# Shaping a nanobody against a Desulfovibrionales response regulator

An arginine sits among the leucines of a helix in this target, a response regulator from Desulfovibrionales, offering both a charged tip and a long hydrocarbon stem. The surrounding site includes a second arginine, another helix and nearby loops.

Target sequence: MDAINVLLIDDEEAFVTTLQERLELRGLNARVALDGRTGLQMIEADPPDVVVLDLRMPGISGTDVLRRIRAQWPGMPVIMLSGHGSDQDFESCMNLGASVYHKKPLDIAVLLESILSVVQGPVPTL

Starting nanobody: EVQLVESGGGLVQAGGSLRLSCAASGFTVSNYLMDWYRQAPGKQRVVVASILTSGWFLYSNSVKGRFTISRDNAKNTVYLQMNSLKPEDTAVYYCAAEAPGGIPLGKYYWGQGTQVTVSS

This is the structural model for those sequences.
Amino acid sequence: MDAINVLLIDDEEAFVTTLQERLELRGLNARVALDGRTGLQMIEADPPDVVVLDLRMPGISGTDVLRRIRAQWPGMPVIMLSGHGSDQDFESCMNLGASVYHKKPLDIAVLLESILSVVQGPVPTL
Amino acid sequence: EVQLVESGGGLVQAGGSLRLSCAASGFTVSNYLMDWYRQAPGKQRVVVASILTSGWFLYSNSVKGRFTISRDNAKNTVYLQMNSLKPEDTAVYYCAAEAPGGIPLGKYYWGQGTQVTVSS
Repeated sequence: MDAINVLLIDDEEAFVTTLQERLELRGLNARVALDGRTGLQMIEADPPDVVVLDLRMPGISGTDVLRRIRAQWPGMPVIMLSGHGSDQDFESCMNLGASVYHKKPLDIAVLLESILSVVQGPVPTL
Repeated sequence: EVQLVESGGGLVQAGGSLRLSCAASGFTVSNYLMDWYRQAPGKQRVVVASILTSGWFLYSNSVKGRFTISRDNAKNTVYLQMNSLKPEDTAVYYCAAEAPGGIPLGKYYWGQGTQVTVSS
């Protein structure tokens, strides 16, 4: 299995750098953008296999980033993370084309499963 | 208290097989993300295989098709079956476990390691 390239877009540096480390422990290539504009620039320069995108960020919001990704890279899977998302936030993200939506805090195993599922397909039985 | 105890390492000729065991106590292996890592002489510790709580498997490219990770919930033990061993598989092998919990603070536990030496 080739290494999966993940872009993490999240303004909470301590959280996202720890997440990067845990993904890299398992052989994924994880890059970090601390804001939405940097994240979009990184996608344009070197498209990842999957984007993990925080919903609440100062400046360009997670929904604005998601909208831009859907417009410019319609095949790019996007996994949303939210600390305090409402039912409306969930519906908005899914209507915009998010692949998966998770609330924080989140087990790394659940995030890994989501990444594998959107890149490689459903978990094999047996 | 969480403990991970590896066993089953040893000296084996190239082409041979070994089965490593990681006996866990203090938690249930099916509830944790379980990994095998190895550290070759002079190299960094790298992942070899993982088994997720859902049963999904991850393998590094260097061992895919030769190594198999599994778990036995009744014995609370994770295994690494290593077939078609090569001299480059020589390393200390570590069992590791990541607790369920919130990112970034999920606890991560390491075993003491077991030496595998593959002679040419």

All structures and binding outcomes here are computed by a model, and none comes from an experiment. Residues are numbered sequentially along each chain, without an antibody numbering scheme, so the two arginines are target R26 and R22. Residues belong to the nanobody unless marked as the target's, and CDR1 to CDR3 are its binding loops. Each trial modifies the best design so far and is compared with it.

## 1. What does E98→I do in CDR3?

This mutation is predicted to weaken binding. E98 forms salt bridges with target R22 and R26 and rests against target I108. With isoleucine, the model cannot place the nanobody reliably, probably because a hydrocarbon side chain cannot balance the arginines' charge.

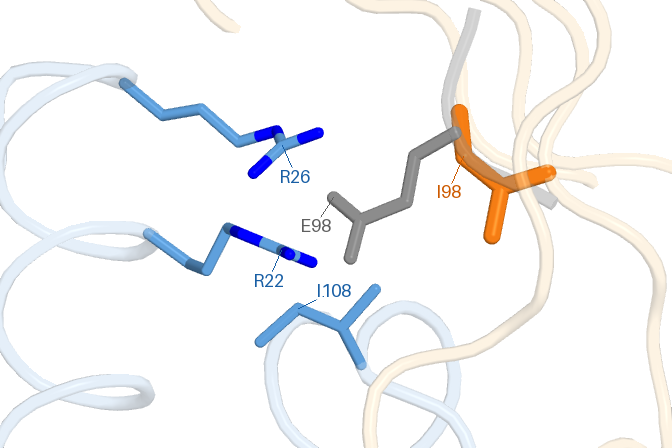
E98→I beside target R22, R26 and I108, with the old side chain gray, the new one orange and target residues blue. Each close-up shows one of several predicted models, with close polar atoms joined by dashes; a bond that most other predictions lack is treated as absent in the text.

## 2. How do L33→N and G101→L fare together?

The calculation disfavors the pair. L33 in CDR1 lies against target R26, and the backbone of G101 in CDR3 hydrogen-bonds to target D107. The variant has no dependable pose. Lost nonpolar contact or crowding at the glycine could be responsible, but the trial cannot separate them.

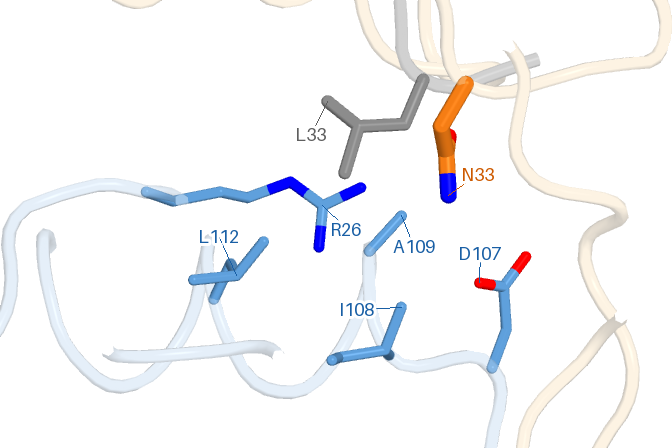
L33→N with target R26, D107, I108, A109 and L112.

## 3. What follows from L105→P in CDR3?

Predicted binding is about the same, so the mutation is set aside. Leucine has no persistent target contact, whereas proline meets target R22. Other changes may offset this gain: L58 reaches target R26, but V47 leaves it, E98 loses its packing against target R22, and N61 loses its hydrogen bond to target M1.

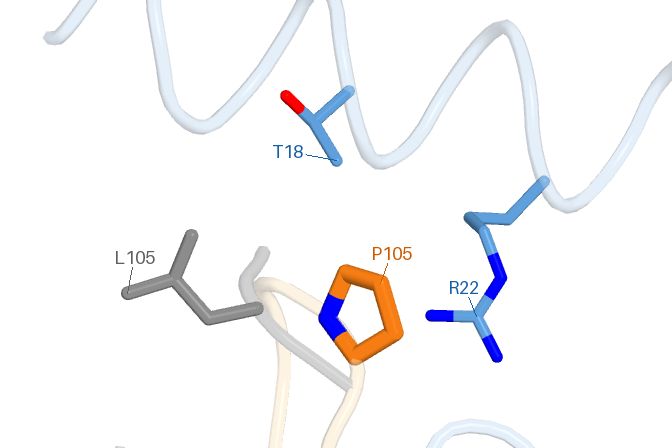
L105→P with target T18 and R22.

## 4. What happens with D35→G and L58→V?

Together they are predicted to diminish binding sharply. D35 in CDR1 makes a salt bridge with target R26, and L58 in CDR2 touches target L116. Glycine removes the charge and valine shortens the reach, so either could explain why the model finds no convincing complex.

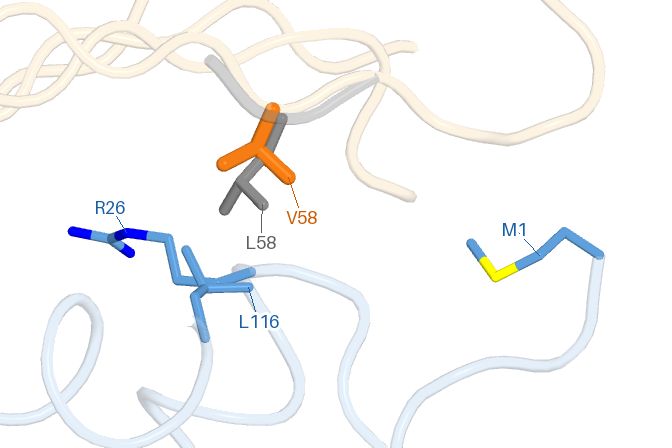
L58→V with target M1, R26 and L116.

## 5. Does F57→T in CDR2 matter?

The calculation is essentially indifferent, and the starting design stays. Neither side chain keeps a steady hold on the target, which fits the lack of effect.

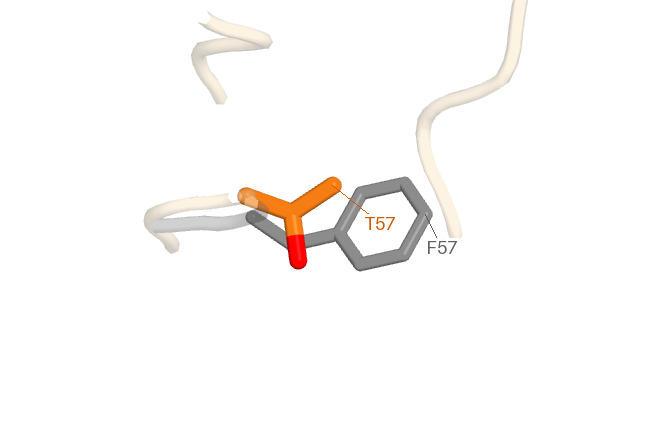
F57→T, with no target residue near enough to draw.

## 6. How does D35→E compare?

It is predicted to weaken binding. The aspartate pairs with target R26, while the glutamate variant cannot be placed with confidence. Since the charge is unchanged, the extra methylene probably spoils the geometry of the salt bridge.

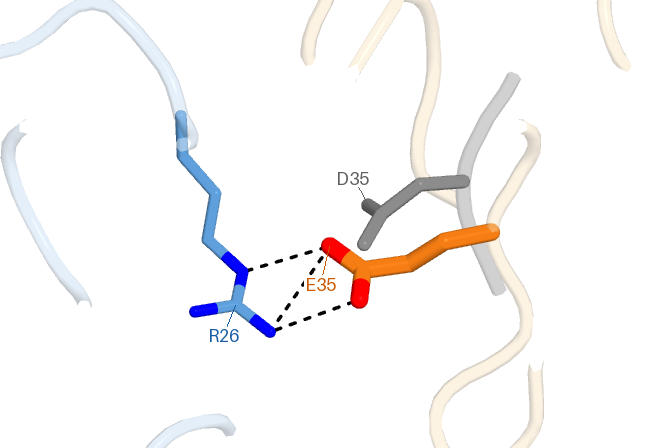
D35→E with target R26.

## 7. What does A99→E do in CDR3?

This mutation is predicted to boost binding and is carried forward. Neither residue makes a lasting target contact. Elsewhere, V47 loses touch with target L25 and W56 with target P122, so the contacts do not explain the gain.

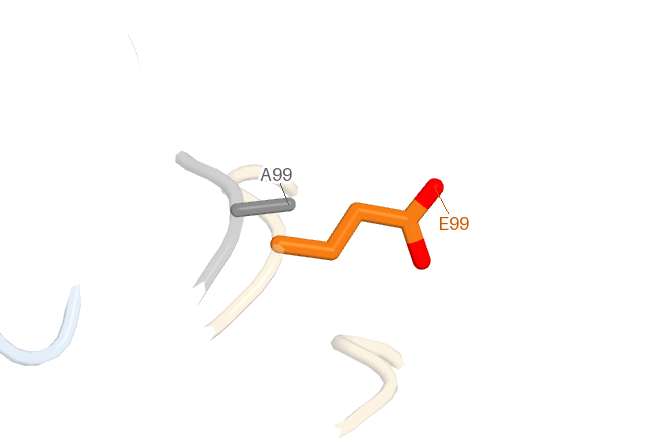
A99→E, with no target residue near enough to draw.

## 8. What if F57→T and L105→P are combined?

The calculation favors the pair, and both are kept. Position 57 gives up the contact it now has with target T125, P105 settles against target R22, and the nanobody shifts. S50 gains a hydrogen bond to target R26, V47 regains target L25, and W56 reaches target Q120. Meanwhile, L33 leaves target R26 and Y37 leaves target L25.

Each mutation alone makes little difference to the starting design, so the benefit may depend on their combination or on E99.

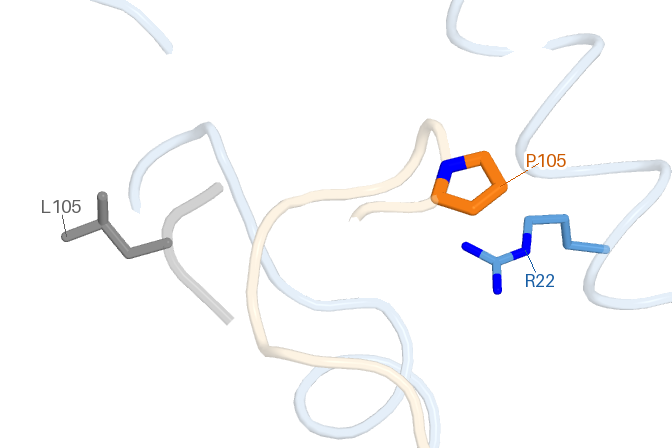
L105→P with target R22, the old binder laid onto the new pose.

## 9. How do D35→L and Y108→W fare?

Binding is predicted to weaken greatly. In the best design so far, D35 pairs with target R26 and Y108 in CDR3 hydrogen-bonds to target R22. The variant, which has no reliable pose, lacks both the carboxylate and the hydroxyl. This fits the other substitutions at D35, although the bulkier tryptophan may contribute.

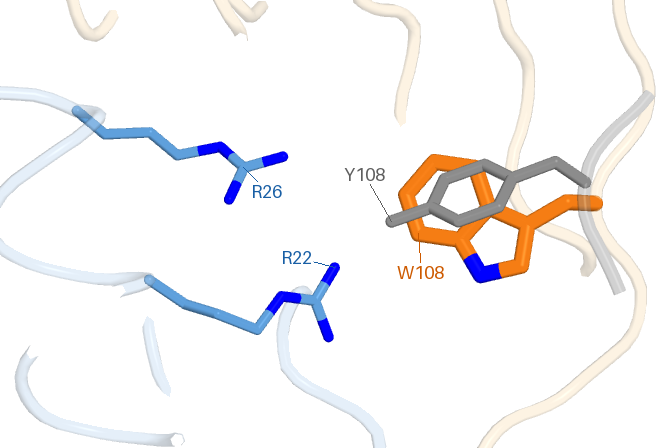
Y108→W with target R22 and R26, the variant laid onto the earlier design's pose.

## 10. What comes of I103→Y and P104→Y in CDR3?

These mutations are predicted to diminish binding. I103 nestles among target F15, T18, L19 and I108. Y103 keeps the backbone hydrogen bonds to target R22 and L106, but packs only against target F15 and P105. Y104 leans on target T18, which proline only grazes.

The aromatic ring may fit this hydrophobic patch less well than isoleucine, or losing proline may loosen the loop.

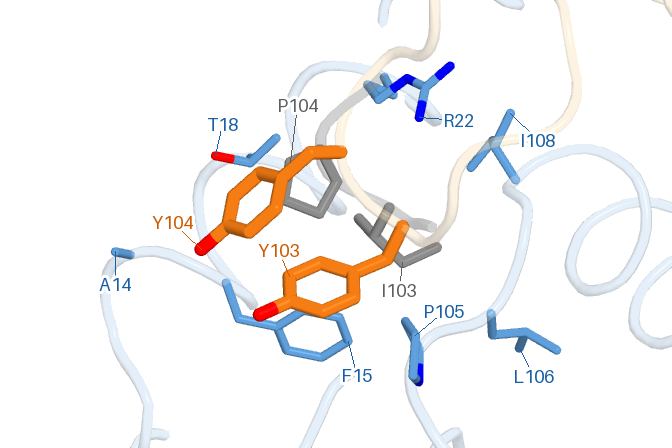
I103→Y and P104→Y with target A14, F15, T18, R22, P105, L106 and I108.

## 11. What does W56→G do in CDR2?

Predicted binding hardly moves, and W56 stays. Tryptophan spreads across target L116, Q120, V123 and P124, while glycine merely brushes target L116. G102 gains a backbone hydrogen bond to target R22, which might compensate, or the ring's broad contact may simply be worth little.

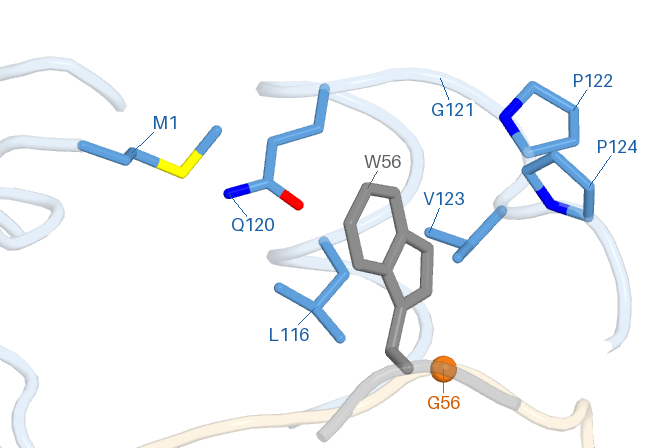
W56→G with target M1, L116 and Q120 through P124.

## 12. How does L58→D fare?

The calculation strongly disfavors it. L58 now sits against target R26, L28, L112 and L116, and with aspartate no trustworthy complex emerges. Burying a charge among leucines probably costs more than the nearby arginine can repay.

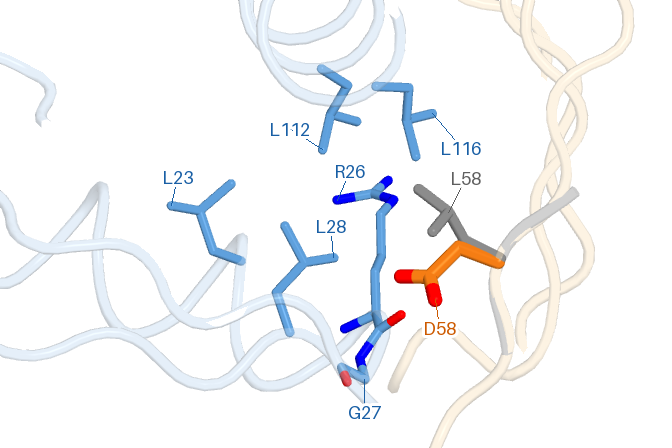
L58→D with target L23, R26, G27, L28, L112 and L116, the variant laid onto the earlier design's pose.

## 13. What about W56→S?

Predicted binding stays roughly level, so tryptophan is retained. Serine trades the ring's broad contact for a faint touch on target L116, and the G102 backbone again bonds to target R22. Together with the glycine variant, this suggests that position 56 does not need bulk.

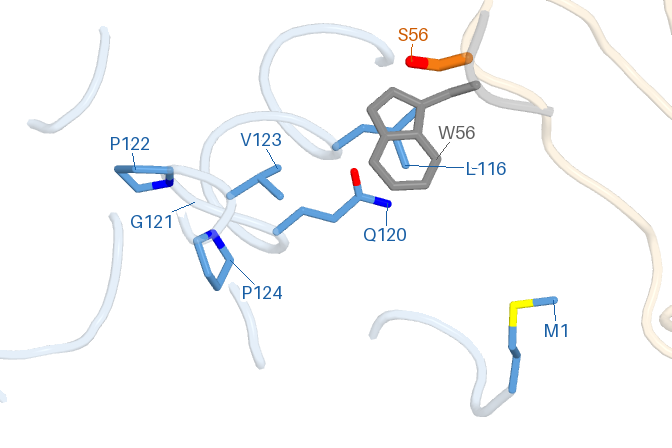
W56→S with target M1, L116 and Q120 through P124.

## 14. What follows from T53→P in CDR2?

It is predicted to strengthen binding and joins the best design so far. Threonine skims target E113, and proline skims both target A109 and E113. S54 now packs against target E113 and the G102 backbone bonds to target R22, while L33 loses contact with target A109. Because proline's own contacts are light, it may help by restraining the loop in a suitable shape.

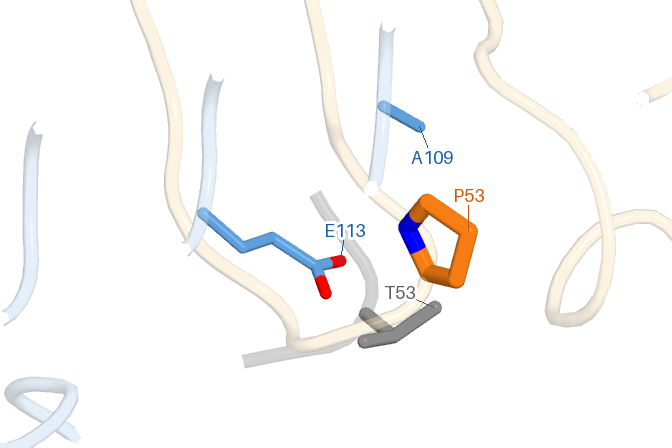
T53→P with target A109 and E113.

## 15. What does S54→L do in CDR2?

The calculation favors this mutation, and it is kept. Leucine gives up serine's side-chain hydrogen bond to target E113 but preserves the backbone bond and the packing, and W56 now meets that glutamate too. An exposed hydrogen bond competes with water, so covering the glutamate's hydrocarbon stem may be worth more.

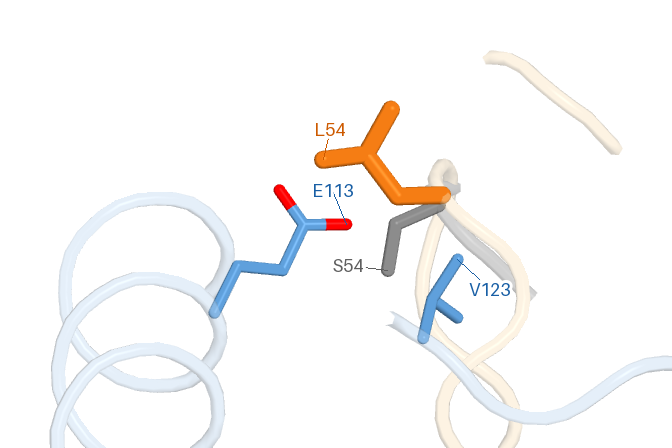
S54→L with target E113 and V123.

## What this target wants from a binder

The best design overall carries T53→P, S54→L, F57→T, A99→E and L105→P. It is predicted to bind far better than the start, and its interface is modelled with confidence.

Final nanobody: EVQLVESGGGLVQAGGSLRLSCAASGFTVSNYLMDWYRQAPGKQRVVVASILPLGWTLYSNSVKGRFTISRDNAKNTVYLQMNSLKPEDTAVYYCAAEEPGGIPPGKYYWGQGTQVTVSS

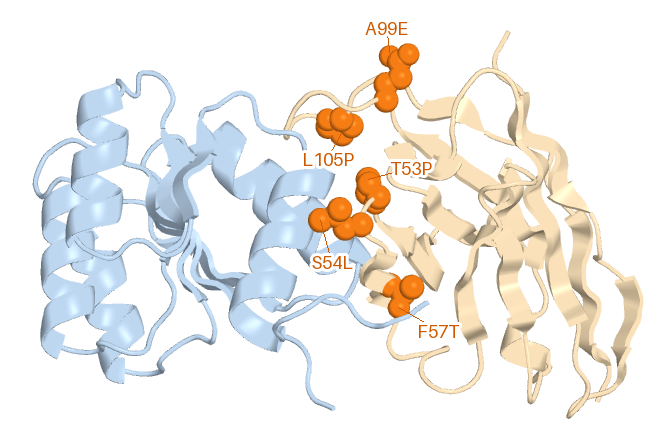
The final complex, with the target pale blue, the binder pale orange and side chains that differ from the start as orange spheres.

The predictions favor acidic partners for the target's arginines: a short aspartate at 35 for target R26 and a glutamate at 98 for target R22. Hydrogen bonds from S50 and the CDR3 backbone add to these pairings.

They also favor aliphatic side chains on the hydrophobic patches, with L58 against target L28 and L116, and I103 against target F15, L19 and I108. The evidence for I103 comes only from a paired mutation. Near target A109 and E113, proline at 53 and leucine at 54 are preferred, while position 56 tolerates small residues despite tryptophan's wide footprint. E99 is favored for no evident structural reason, and T57 and P105 are favored as a pair.

The predictions argue against removing the charge at 98, lengthening the acid at 35 or putting an acid at 58. Less directly, the paired mutations caution against neutral residues at 35 and added bulk at 101, 103 and 104.